The binder covers a surface of the target where hydrophobic side chains from several helices lie among loops offering backbone groups and a few charges. The target is a Kribbella mycothiol-dependent maleylpyruvate isomerase metal-binding domain-containing protein, or possibly one domain of it.

Target sequence: MDPTRSAELYHAGRERMADAVRDLSVDDLDRQVPACPQWSVHSLVSHLTGVAADFVVGNVVGAPRPPWTAVQVERRRNLPMAEVLDEWATVGPQLEKLIVDGTTSHPLVCNPYVDAAVHEADLHGAIGSGRPPTELRLATLDWMLDEPGPLTVITPDGTYSAGSDGPPAVAHTSSYELFRAIFGRRSTAQILEWEWDSPEHATSWSRELAILPQTSVPLND

Starting minibinder, 64 residues: LSSGSGSHWRIMKRVYDKLAVARSDEELDQAIANLTPDEKEMFLIFKFLLQLEFDEDGKLQIYM

Folding the sequences together gives this model.
Amino acid sequence: MDPTRSAELYHAGRERMADAVRDLSVDDLDRQVPACPQWSVHSLVSHLTGVAADFVVGNVVGAPRPPWTAVQVERRRNLPMAEVLDEWATVGPQLEKLIVDGTTSHPLVCNPYVDAAVHEADLHGAIGSGRPPTELRLATLDWMLDEPGPLTVITPDGTYSAGSDGPPAVAHTSSYELFRAIFGRRSTAQILEWEWDSPEHATSWSRELAILPQTSVPLND
Amino acid sequence: LSSGSGSHWRIMKRVYDKLAVARSDEELDQAIANLTPDEKEMFLIFKFLLQLEFDEDGKLQIYM
């Protein structure tokens, strides 16, 4: 993706989510996020802010363990949402500049719109704030599903390929459902409900599509 | 950097599979050290986005 467009997609997503949470009550901020049941809405936004802050200061050395995300949330857990959003409004533009400058050697700076897109849909599941726009979810799909595979998924917005090994199969669903399924936000039962041309192969593919641990509870975000 | 080092889906599935067998911090560190260069690059992309924890049975859980 063009670095300028990557930065624009992240910027727009950051602003939509900031606007959606800015005036929420304490009760709404304390709502559990269904797709990230360990997090409240406040924790989700604290994580997004922490990602930007860590990239900007070059805090990318160290173990890729729970302390990274847990520290992002813990550092901000007692801050009013207004202070978290003020921080995000400061570090967000700095991250966007790092993307556009293309002078960073760090590969993580190139794709913050992916995390933002997945979490915008997660936030929508908690507060009804709106799904990420079609361009952003298609950009995330194109980035993740960048090579041919034995599973074909036909959507109104395009045809995608997934998988490494396994029987050729064809499924029909929306691009949004495919986007959510890849990040573990759809259960095996939900993926089995897609329209399968070869239903005998649907069960194994319903378990293989996610790149992250798959939800056991149906999600409608 | 170019995104042309292979399928991002395939690389991330391999990373998940390799890490998910770990049952302690020491095993997790060893699994990370044993990732291929492409797997390490993908994991570095996602490490700020991932929550990793051992559940009550000692099984590694990975969340985004």

All structures and outcomes here are computed rather than measured, with each mutation judged by how a predictive model scores the interface. Every mutant is built from and compared with the current lead, initially the starting design.

## Mutant 1: Y63W

Y63W is predicted to bind more tightly and becomes the current lead. On the binder's second strand, Tyr63 only grazes target Gln38, whereas tryptophan packs against it. The larger ring probably reaches that loop more easily.

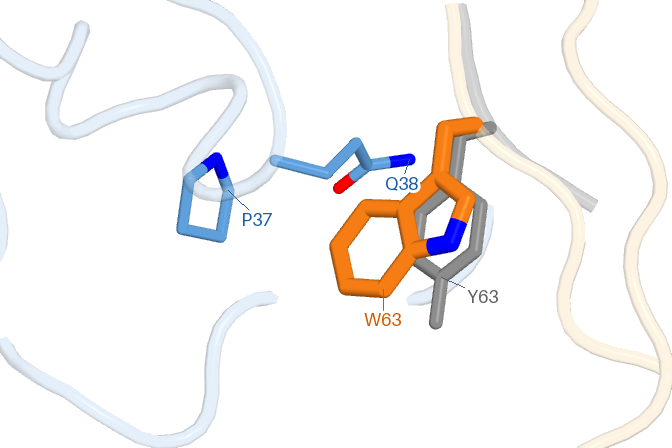
Y63W, with the old side chain in gray, the new one in orange, and target Pro37 and Gln38 in blue. Throughout, dashed lines are the polar contacts of just the one model drawn; the description keeps to bonds found in a majority of the models.

## Mutant 2: M64K

M64K is inferior by the score and is dropped. The binder's terminal Met64 nestles against target Asp115, Val118, Phe183 and Leu212, and its backbone hydrogen-bonds to Arg185. Lysine gives up all of this and merely brushes target Gln38, suggesting that a charge suits this largely hydrophobic pocket poorly.

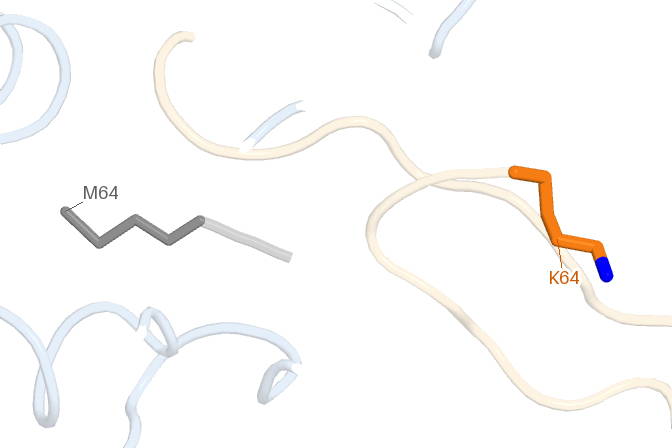
M64K, with the old binder laid onto the new pose and no target residue near enough to draw.

## Mutant 3: K13M

K13M is predicted to bind far more weakly and is discarded. In the binder's first helix, Lys13 hydrogen-bonds to the backbone of target Ala210 and rests on Ile211. Methionine cannot donate that bond, which may contribute, but the mutant cannot be placed reliably enough to tell.

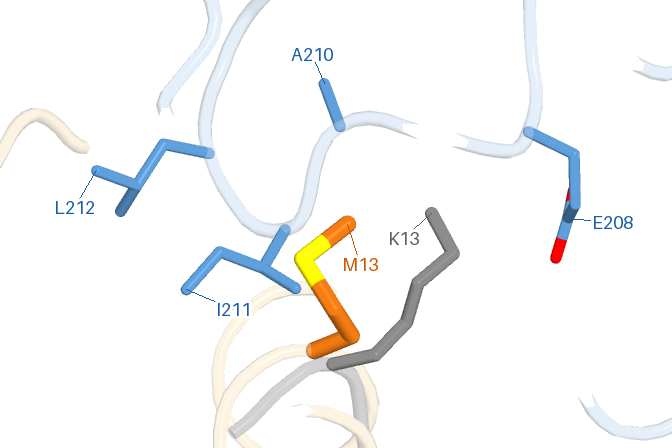
K13M laid onto the earlier design's pose, beside target Glu208, Ala210, Ile211 and Leu212.

## Mutant 4: D29P

By the score, D29P is inferior, so aspartate stays. Asp29, in the binder's second helix, forms a salt bridge with target Arg65, while proline makes no lasting contact. Losing the charge pair is a likely cost, and proline may also strain the helix.

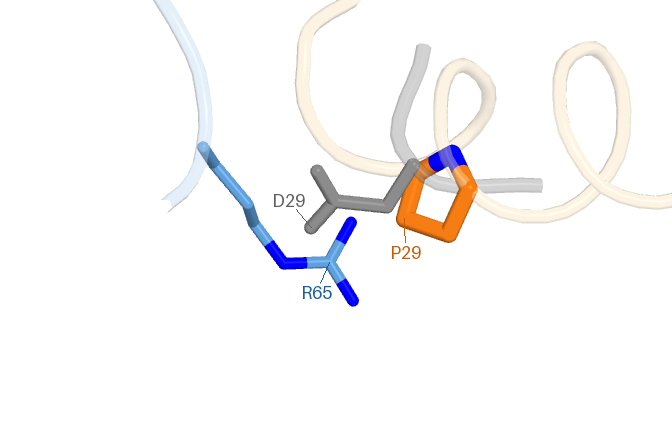
D29P beside target Arg65.

## Mutant 5: M42Q

M42Q is predicted to bind more weakly and is set aside. Met42, in the binder's third helix, leans on target Leu108, but glutamine finds no stable partner. A polar amide is presumably a poorer match for leucine.

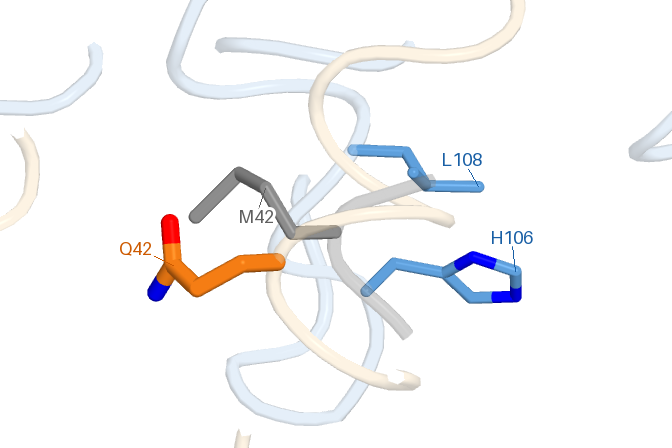
M42Q with target His106 and Leu108.

## Mutant 6: F48P/M64I

F48P/M64I scores about level with the current lead and is not kept. Binder Phe48 touches target Asp54, Phe55, Asn59, Val60 and Trp68, of which proline retains only Phe55. Binder Ile64 packs only on target Leu212. Both positions keep their backbone hydrogen bonds, to target Gln72 and Arg185 respectively, and contacts gained elsewhere may offset the reduced packing.

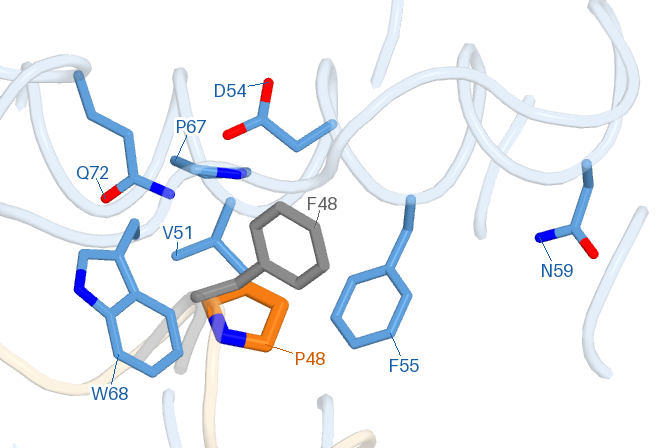
F48P with target residues including Asp54, Phe55, Asn59, Trp68 and Gln72.

## Mutant 7: I45M

I45M leaves predicted binding essentially unchanged, and isoleucine stays. From the binder's third helix, Ile45 meets target Phe55, Val60, His106, Leu108 and Val109. Methionine instead reaches target Asn111 and Trp143, apparently an even trade.

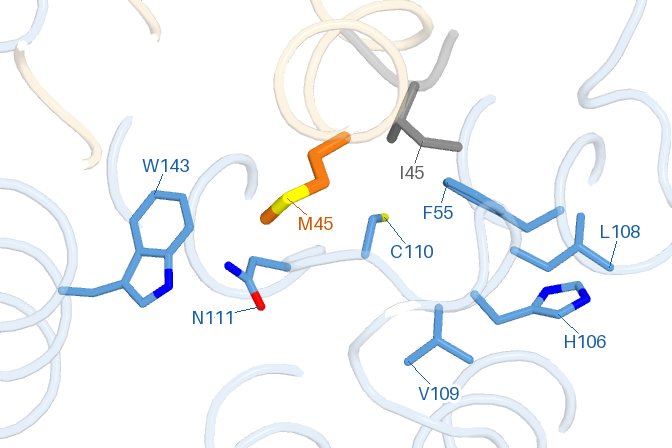
I45M among target residues including Phe55, Leu108, Asn111 and Trp143.

## Mutant 8: H8F

H8F is far inferior by the score and is rejected. His8, in the binder's first helix, both packs against and hydrogen-bonds with target Trp143 and Asp146. Phenylalanine's ring cannot reproduce the bond to the Trp143 backbone. That explanation remains tentative, because the mutant has no dependable modelled position.

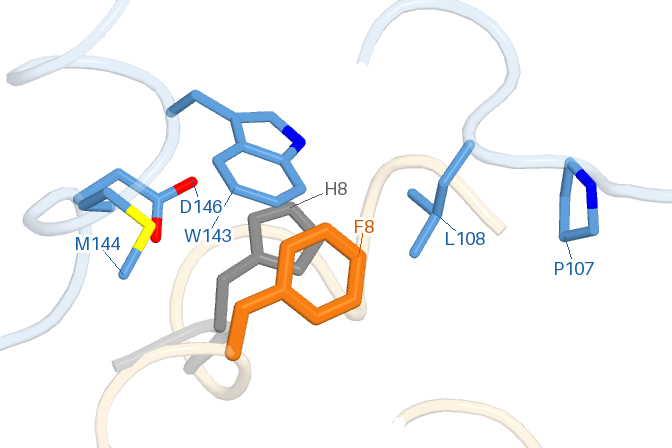
H8F near target Pro107, Leu108, Trp143, Met144 and Asp146.

## Mutant 9: Q51A

With Q51A the score is comparable, and the current lead stands. Gln51, on the binder's first strand, hydrogen-bonds to target Gln38 and Trp39, whereas alanine just skims Thr69. Those bonds seem to bring little net benefit.

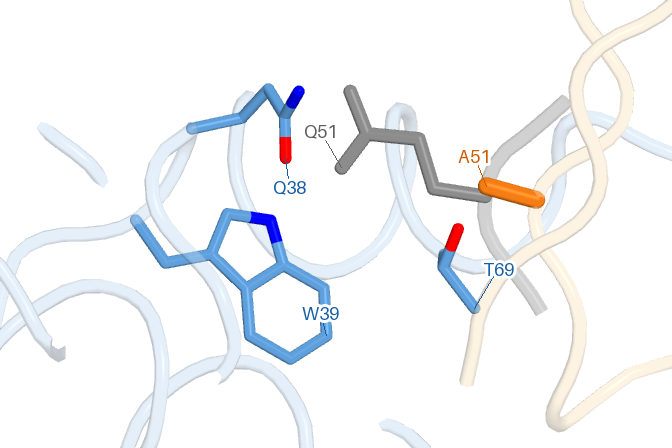
Q51A with target Gln38, Trp39 and Thr69.

## Mutant 10: Q51Y

Q51Y is predicted to bind about as tightly as the current lead and is not adopted. Tyrosine exchanges the same hydrogen bonds for packing on target Thr69 and Ala70. With small, polar and aromatic residues faring alike, this position looks permissive.

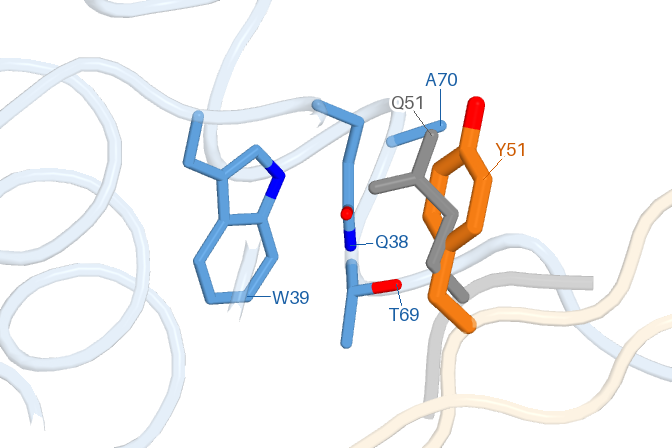
Q51Y with target Gln38, Trp39, Thr69 and Ala70.

## Mutant 11: M64F

M64F is roughly equivalent by the score, so methionine remains. Phenylalanine preserves methionine's contacts and adds target His119. Together with the lysine and isoleucine results, this suggests that hydrophobic character matters more here than exact shape.

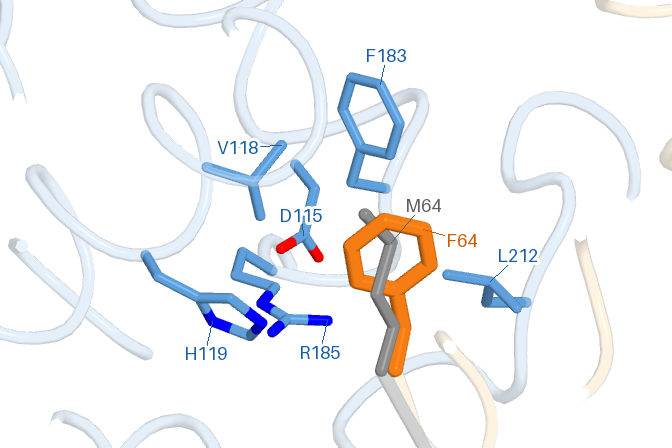
M64F among target Asp115, Val118, His119, Phe183, Arg185 and Leu212.

## Mutant 12: F48P

F48P alone makes little difference to predicted binding and is not carried forward. Proline loses target Asp54, Asn59 and Trp68, gains Leu108, and keeps Phe55, Val60 and the backbone bond to Gln72. Near the end of the binder's third helix, that may suffice without an aromatic ring.

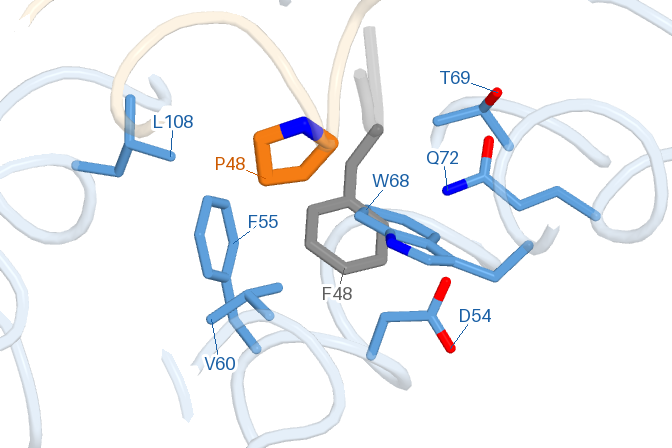
F48P with target residues including Phe55, Val60, Gln72 and Leu108.

## Mutant 13: L50N

Weaker binding is predicted for L50N, so leucine stays. In the loop after the binder's third helix, both residues make the same backbone hydrogen bond to target Thr69. The contacts do not explain the decline.

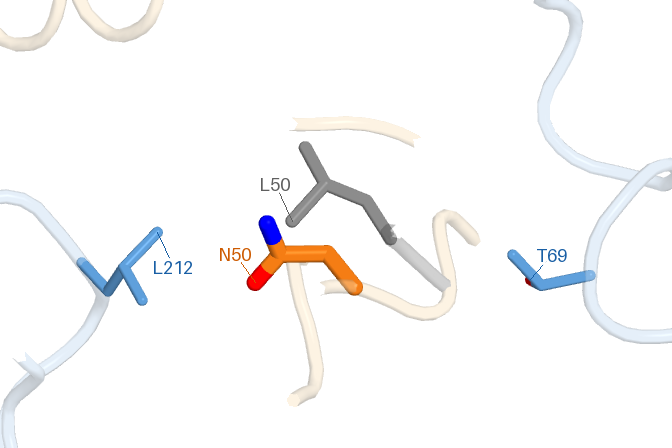
L50N with target Thr69 and Leu212.

## Mutant 14: L49F

L49F is far superior by the score and joins Y63W in the current lead. At the end of the binder's third helix, Leu49 contacts target Val51 and Asp115. Phenylalanine keeps both and also reaches target Phe55 and Pro112, probably filling a mostly hydrophobic hollow more completely. Nearby, binder Phe46 gains packing on target Trp143.

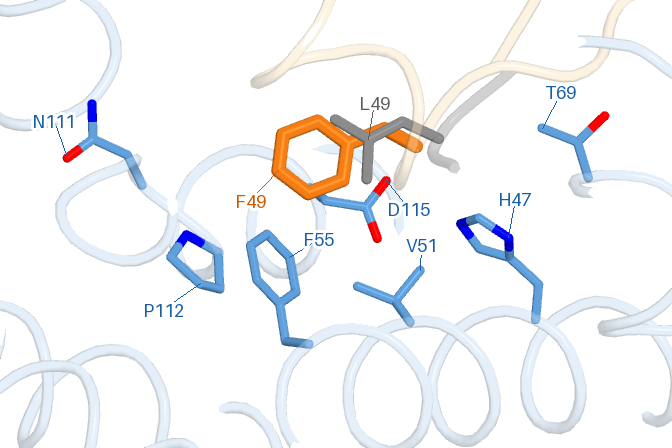
L49F among target residues including Val51, Phe55, Pro112 and Asp115.

## Mutant 15: W9Q/Y16T

W9Q/Y16T is predicted to bind more tightly, and both mutations are kept. In the binder's first helix, Gln9 retains tryptophan's packing on target Met144, Leu145 and Ile211 and its hydrogen bonds to Met144 and Leu209. It sheds other packing but adds bonds to the target backbone at Gly163 and Glu208. Binder Tyr16 rests on target Pro213, whereas Thr16 packs on target Ile211 and hydrogen-bonds to its backbone.

Smaller polar side chains may suit these backbone groups well enough to outweigh binder Lys13 losing its salt bridge and hydrogen bond to target Glu208. Neither mutation is tested alone, so the credit belongs to the pair.

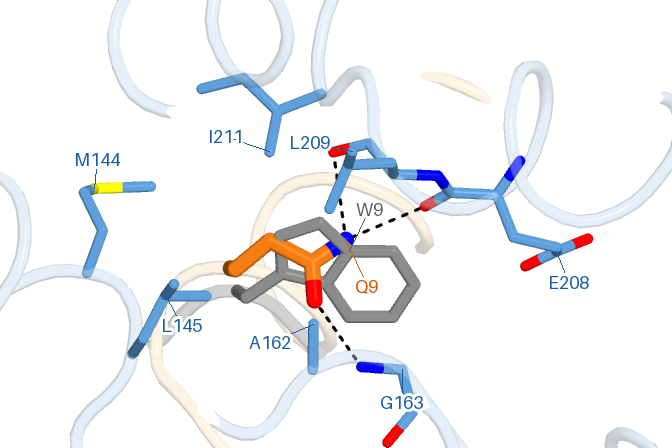
W9Q with target residues including Met144, Gly163, Glu208, Leu209 and Ile211.

## The final design and what the target wants

The best design overall carries W9Q/Y16T/L49F/Y63W. It is predicted to bind far more tightly than the start, with a confidently modelled interface.

Final sequence: LSSGSGSHQRIMKRVTDKLAVARSDEELDQAIANLTPDEKEMFLIFKFFLQLEFDEDGKLQIWM

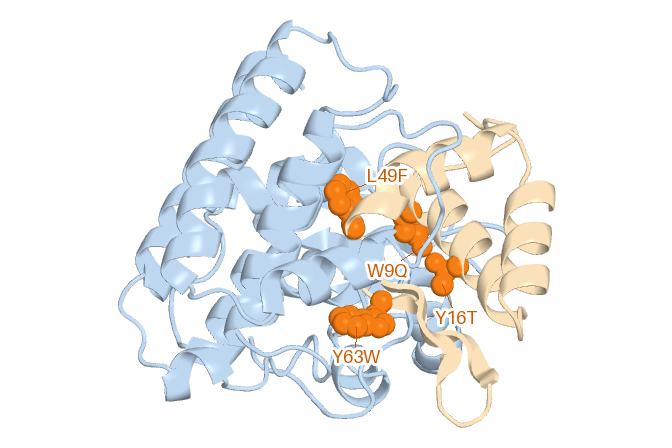
The final complex, with the target in pale blue, the binder in pale orange and the side chains changed from the start as orange spheres.

The predictions favor a large aromatic at binder position 49, where phenylalanine meets target Val51, Phe55 and Pro112, and at 63, where tryptophan lies against target Gln38. They also favor hydrophobic residues at binder positions 42 and 64, leucine at 50, and aspartate at 29 opposite target Arg65.

In the binder's first helix, they favor His8, Lys13 and the Gln9/Thr16 pair. Positions 8, 9 and 16 hydrogen-bond to the target backbone. Lys13 ends up only packing on target Glu208, so the reason it matters is uncertain. Binder positions 45, 48 and 51 tolerate the replacements tried.

The changes to avoid, by these predictions, are nonpolar substitutes at 8 or 13, proline at 29, polar amides at 42 or 50, and lysine at 64.